Designing a nanobody against small archaeal modifier protein 2

The target is small archaeal modifier protein 2 from Sulfolobaceae, possibly a single domain of it.

Target sequence: MKVTVNLIKESKVVEVEVDEGSTIRDLLKKIGYTPQGSVVLRGNTPVPEDERVRSNETLTVFLVATGG

Starting nanobody: QVQLVESGGGLVQAGGSLRLSCAASGRLVSGSSMGWFRQAQGKEREFVATINTRRKLKYYTNSVKGRFTISRDDATNTVYLQMNSLKPEDTAIYYCAADRYNRLPSTPDTADFHYWGQGTQVTVSS

Predicted starting complex, target first:
């Protein structure tokens, strides 16, 4: 199934194909991110890493930043 | 050695479409990343789109998402960029790029690509 991820701080979008039943954790790993280092939003709502990804959805992902 | 040859550039009116092609001669890692960067006059070369078919990932810069589509034929190592709804700000030299490794994915950057084409000019008139 296909999922779109908006990498908001990178100003990039990635289209990812994942297996049915995949979790947010699985998605993050596939694009090179870690759950503990990432915030994932569905719309404006944070989603936990063990929640399943939905087909054809758009998620927003950004890294936890240490401020400068 | 890998050589990349771009084609399909040209002059088009705003709102129009172009399809770029880039064929690789030589040996690439099967399914490794290929893609497109562009450089407008007076600006740095910037990422446009990449595809890694082994990992089933396509990246786009935000300004082209929904207008540009990247695809690849792994049997011929040819990458395509379908550019729809073109705008004058898309005017640039478009460079094909290819990675010689199949590394874990990271956000695409110029430093990730080892092979480069000579570029093809795309000009979008208002």
């Amino acid at each position: 199934m296909k999922v779109t991820v908006n990498l908001i701080k990178e100003s990039k979008v990635v289209e990812v194909e994942v297996d049915e039943g995949s979790t947010i954790r699985d998605l993050l790993k596939k694009i090179g991110y870690t759950p503990q280092g990432s915030v994932v939003l569905r719309g404006n709502t944070p989603v936990p890493e063990d929640e399943r990804v939905r087909s054809n959805e758009t998620l927003t992902v950004f890294l936890v930043a240490t401020g400068g | 050695q890998v050589q990349l040859v771009e084609s399909g550039g040209g002059l088009v009116q705003a709102g129009g479409s172009l399809r770029l092609s880039c064929a690789a001669s030589g040996r690439l890692v099967s399914g490794s990343s290929m893609g497109w960067f562009r450089q407008a006059q007076g600006k740095e070369r910037e990422f446009v789109a990449t595809i890694n078919t082994r990992r089933k990932l396509k990246y786009y810069t935000n300004s082209v998402k929904g207008r540009f589509t990247i695809s690849r034929d792994d049997a011929t190592n040819t990458v395509y960029l379908q550019m729809n709804s073109l705008k004058p700000e898309d005017t640039a030299i478009y460079y094909c790029a290819a990675d010689r490794y199949n590394r874990l994915p990271s956000t695409p950057d110029t430093a990730d690509f080892h092979y480069w084409g000579q570029g093809t000019q795309v000009t979008v008139s208002s």

The site spans target strand residues N6, L7 and S11 to E17, helical residues E10 and K29 to I31, and loop residues G32 and Y33. Numbering is sequential along each chain rather than by an antibody scheme. All structures here are computed models, and the outcomes are predicted from them, not measured. Each step alters the working design, the best nanobody so far, and is compared with it.

Step 1. Problem: Binder L57, in CDR2, rests against target V14 and V16. What does L57V do? Solution: Predicted binding is about the same, and leucine stays. The shorter valine keeps only the V16 contact, suggesting that reaching V14 from here matters little.

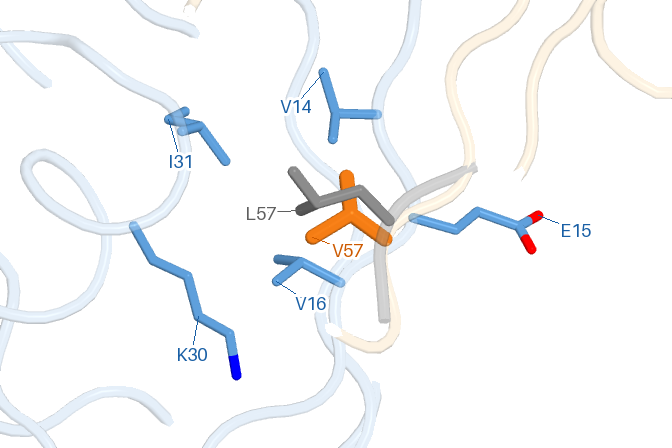
L57V near target V14, E15, V16, K30 and I31, with the old side chain gray, the new one orange and target residues blue. Dashes in these pictures mark polar contacts in a single prediction; the text counts only contacts that most of the models share.

Step 2. Problem: Binder Y59, in CDR2, touches target V14, while T107, in CDR3, touches target E10 and K12. How does Y59F+T107W fare? Solution: The variant is expected to be a weaker binder and is dropped. Its placement on the target is uncertain. The lost hydroxyls or tryptophan's bulk could be responsible, but the replacements cannot be judged separately.

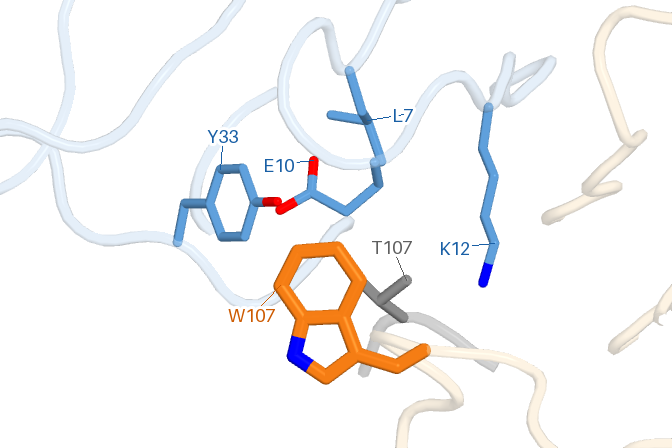
T107W with target L7, E10, K12 and Y33.

Step 3. Problem: Binder R55, in CDR2, only grazes target K30. What follows from R55Y? Solution: A much weaker binder is expected, so arginine stays. The model finds no reliable binding arrangement. Arginine's charge or flexibility may matter, though its faint contact does not explain the loss.

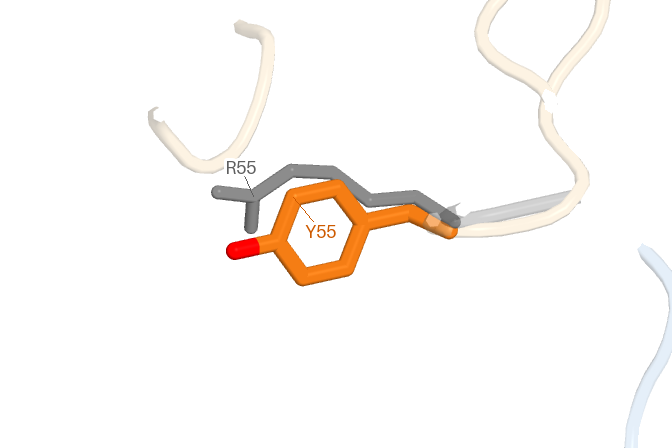
R55Y, with no target residue close enough to draw.

Step 4. Problem: Binder T107 lies against target E10 and K12. What happens with T107N? Solution: This is expected to be a weaker binder and is set aside. With no dependable model of the complex, one can only infer that asparagine's amide fits this setting less well than threonine.

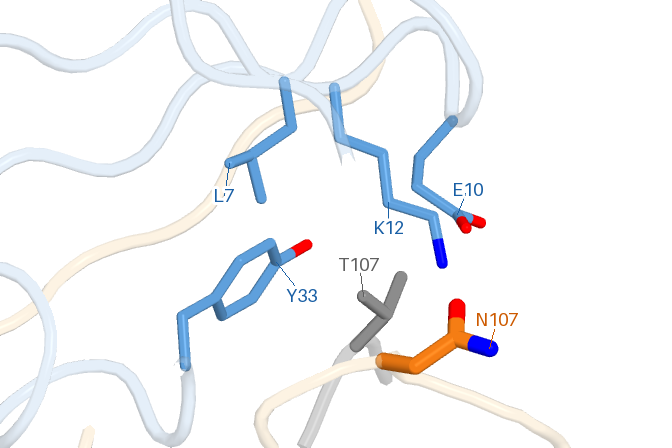
T107N laid onto the earlier design's pose, with target L7, E10, K12 and Y33.

Step 5. Problem: The backbone of binder P108, in CDR3, hydrogen-bonds to target K12. What does P108T do? Solution: It is expected to be a stronger binder and becomes the working design. Threonine both hydrogen-bonds to K12 and nestles against it, which may outweigh binder T107 losing its contacts with target E10 and K12.

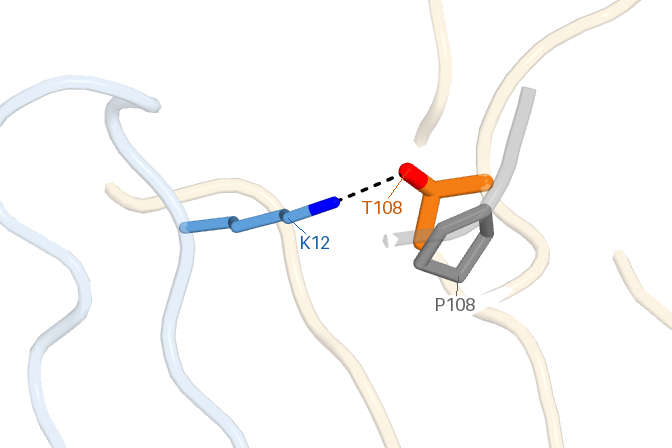
P108T with target K12.

Step 6. Problem: Binder K58, in CDR2, forms a backbone-to-backbone hydrogen bond with target E15. How does K58G fare? Solution: The variant is expected to be a far weaker binder, and lysine stays. No trustworthy pose emerges. Glycine may loosen the paired strand, and it also removes a positive charge near the acidic E15.

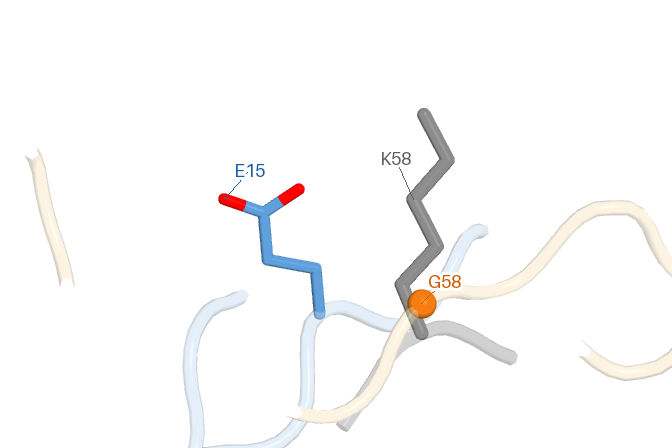
K58G laid onto the earlier design's pose, with target E15.

Step 7. Problem: Binder T108 touches and hydrogen-bonds to target K12. What is the effect of T108V? Solution: The expectation is a weaker binder, so threonine is kept. Valine hardly reaches K12. It has threonine's shape without the hydroxyl, suggesting that a branched side chain here benefits from a polar group facing the lysine.

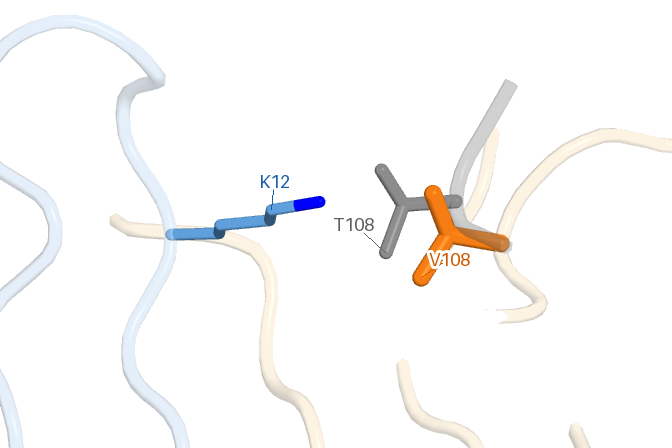
T108V with target K12.

Step 8. Problem: Binder K58 pairs with target E15 through the backbone. What does K58R do? Solution: The result is expected to be a stronger binder and is carried forward. Arginine keeps the backbone bond and adds a salt bridge to E15, probably because its broad guanidinium group reaches the carboxylate more readily.

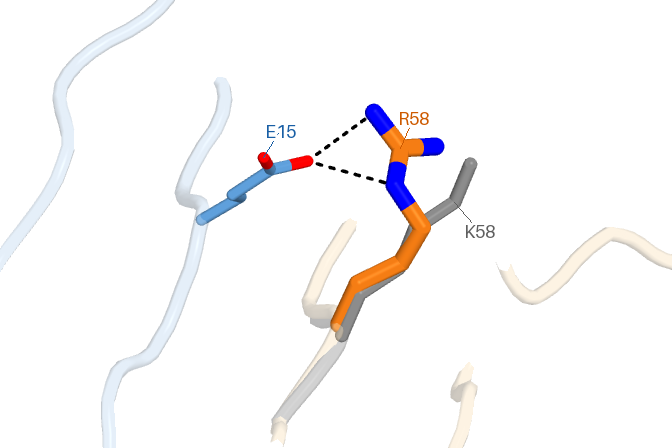
K58R with target E15.

Step 9. Problem: Binder L104 and T110, both in CDR3, make no lasting contact with the target. How does L104R+T110E fare? Solution: The pair is expected to give a stronger binder, and both replacements are adopted. Neither new residue engages the target steadily, and binder Y59 loses a contact with target K12. The contacts do not explain the gain, and neither replacement can be credited alone.

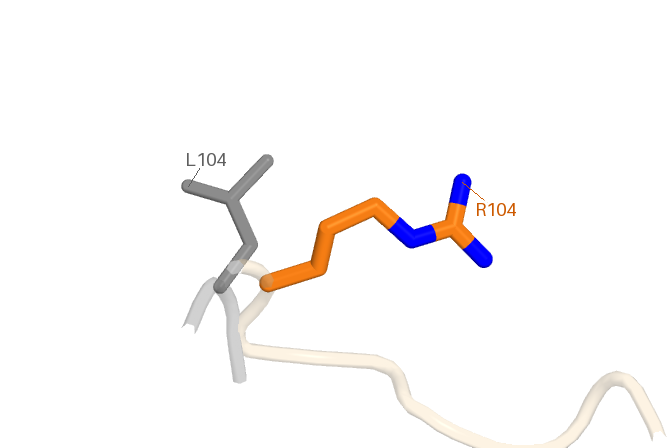
L104R, with no target residue close enough to draw.

Step 10. Problem: Binder L57 touches target V14 and V16, and binder Y59 also meets V14. What follows from L57Y+Y59R? Solution: A much weaker binder is expected, and both replacements are discarded. The binding geometry becomes uncertain. A larger ring could crowd this nonpolar patch, or a charge could suit it poorly.

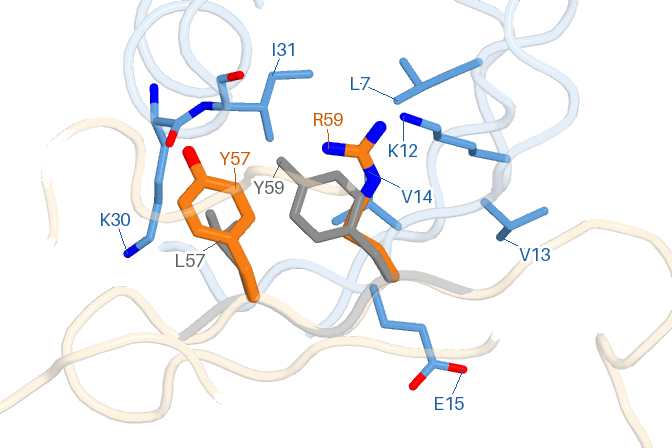
L57Y+Y59R laid onto the earlier design's pose, with target L7, K12, V13, V14, E15, K30 and I31.

Step 11. Problem: Binder S106, in CDR3, just brushes target I31. What does S106N do? Solution: It is expected to be about as strong a binder, and serine stays. Asparagine hydrogen-bonds to target K12, while binder P105 loses a contact with target G32. The gain and loss may cancel.

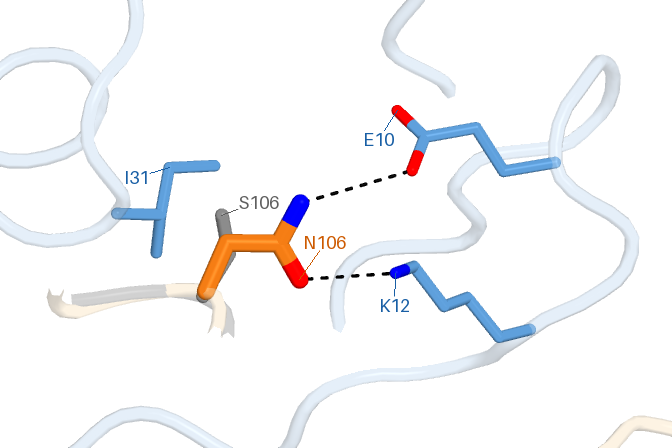
S106N with target E10, K12 and I31.

Step 12. Problem: In CDR3, binder P105 sits against target I31 and G32, and T108 touches and hydrogen-bonds to target K12. How does P105G+T108N fare? Solution: This is expected to be a far weaker binder and is not kept. Asparagine preserves the K12 interactions, but glycine makes no steady contact, and binder K56 loses its backbone bond to target E17. Losing proline's packing and rigidity is a plausible cause, although that replacement is not tested alone.

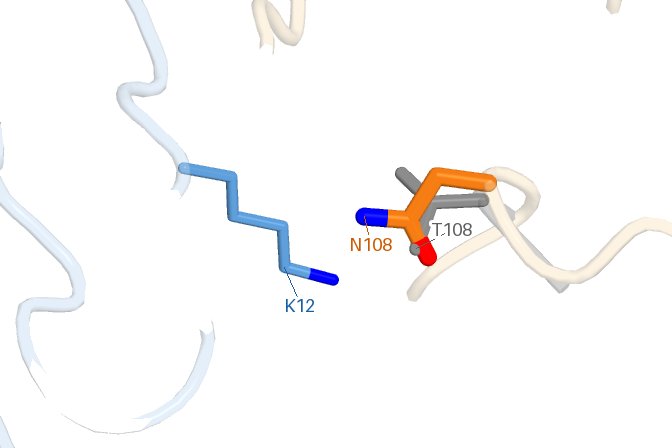
T108N with target K12.

Step 13. Problem: Binder R100, in CDR3, has no persistent target contact. What is the effect of R100D? Solution: Expected binding is essentially unchanged, and arginine remains. Aspartate also stays clear of the target, while binder N62 gains a contact with target K12. Charge at this position seems to matter little.

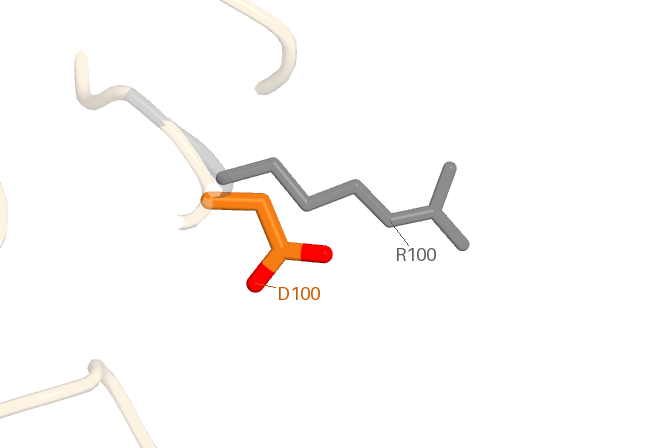
R100D, with no target residue close enough to draw.

Step 14. Problem: Binder T108 contacts and hydrogen-bonds to target K12, whereas its CDR3 neighbor D109 has no stable contact. What happens with T108D+D109W? Solution: The variant is expected to be a much weaker binder and is dropped. The pose shifts, aspartate scarcely meets K12 despite their opposite charges, and tryptophan finds no steady partner. Either replacement may disturb the loop.

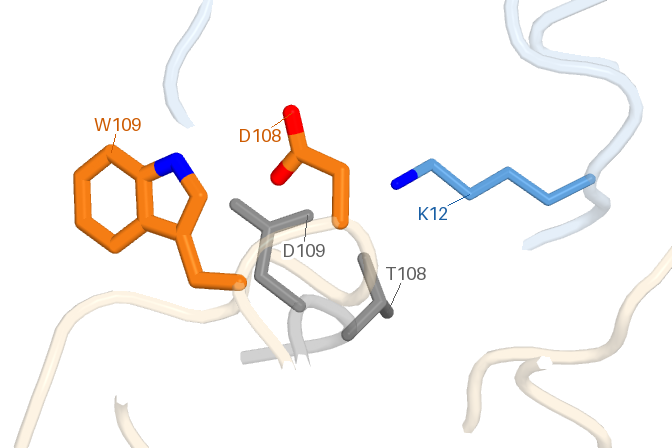
T108D+D109W with target K12, the old binder laid onto the new pose.

Step 15. Problem: Binder R58 has a backbone bond and a salt bridge to target E15, but lies near the like charge of target K2. Binder T107 currently lacks a steady contact. How does R58K+T107M fare? Solution: An equally strong binder, or nearly so, is expected, and the working design stands. Lysine keeps only the backbone bond, methionine gains no lasting contact, and binder L57 loses touch with target V14. Relief from K2 repulsion might offset the lost salt bridge, though the paired replacements leave this open.

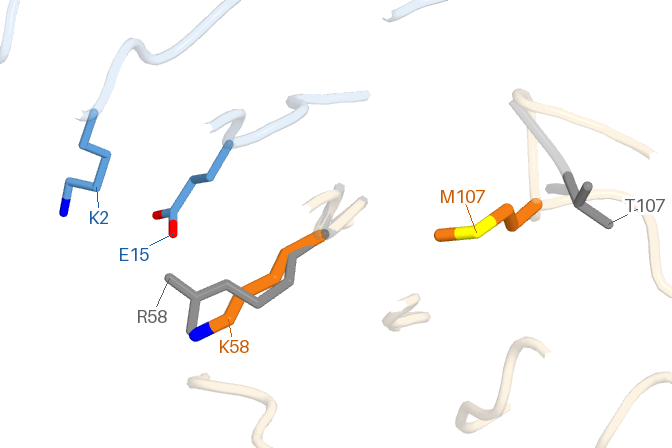
R58K+T107M with target K2 and E15.

Step 16. Problem: Binder T108 still leans on target K12 and hydrogen-bonds to it. What does T108P do? Solution: It is expected to be a stronger binder and becomes the working design. Proline makes only faint contact with K12, but binder T107 regains target E10 and K12, and binder P105 trades target G32 for K30. Proline may hold the loop in a shape that serves these neighbors. This reverses step 5, so the preference apparently depends on the replacements adopted in between.

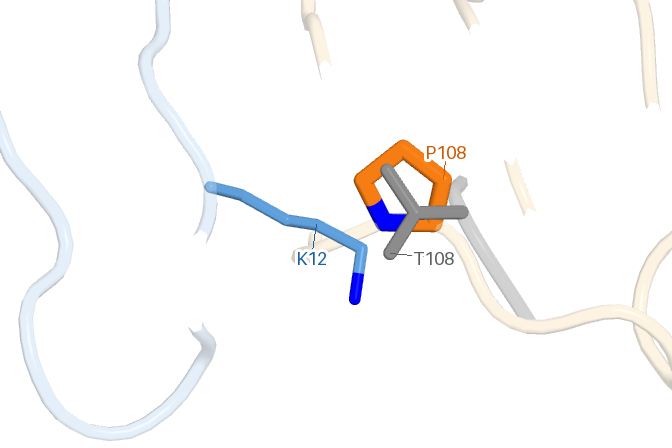
T108P with target K12.

Step 17. Problem: Binder R55 lightly touches target K30. What follows from R55W? Solution: A far weaker binder is expected, so arginine stays. Tryptophan likewise only skims K30, while binder P105 loses its contacts with target K30 and I31. As tyrosine also fares poorly, arginine may indirectly support the binding arrangement in a way aromatic rings cannot.

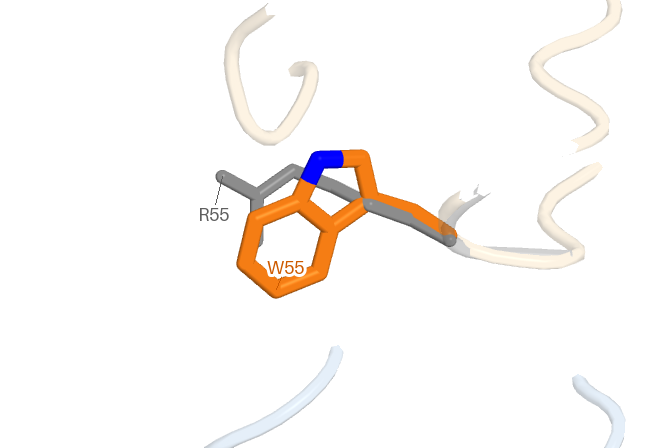
R55W, with no target residue close enough to draw.

The best design overall comes from step 16 and differs from the start by K58R+L104R+T110E. It is expected to be a much stronger binder than the starting nanobody, and its interface is modeled with confidence.

Final nanobody: QVQLVESGGGLVQAGGSLRLSCAASGRLVSGSSMGWFRQAQGKEREFVATINTRRKLRYYTNSVKGRFTISRDDATNTVYLQMNSLKPEDTAIYYCAADRYNRRPSTPDEADFHYWGQGTQVTVSS

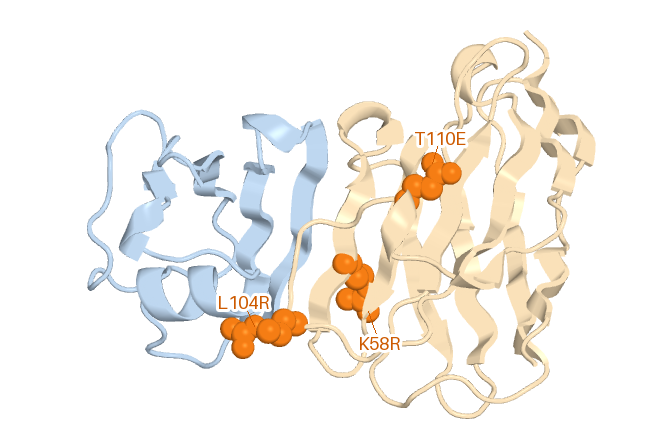
The whole final complex, with the target pale blue, the binder pale orange and side chains that differ from the start as orange spheres.

The predictions favor a binder that pairs along the target's exposed strand. Binder K56, R58, Y60 and N62 form backbone hydrogen bonds with target E17, E15, V13 and S11, respectively. Position 58 suits a long, positive side chain, preferably arginine, although its salt bridge is absent from the final model. Nonpolar surface from binder L57 and Y59 covers target V14, extending to V16 and L7, and valine is tolerated at 57. Framework residues also contribute, with binder F47 and N62 against target K12 and binder K65 against target V13.

In CDR3, the models favor rigid P105 against target K30 and I31, and small, polar T107, which touches target E10 and K12 and hydrogen-bonds to target Y33. Proline is preferred at binder position 108 in the final context, and R104 with E110 is favored as a pair despite making no steady contact.

The predictions argue against aromatic rings at binder position 55, glycine at 58, asparagine at 107 and valine at 108. Y59F+T107W, L57Y+Y59R, P105G+T108N and T108D+D109W are disfavored as pairs, without showing which member is responsible.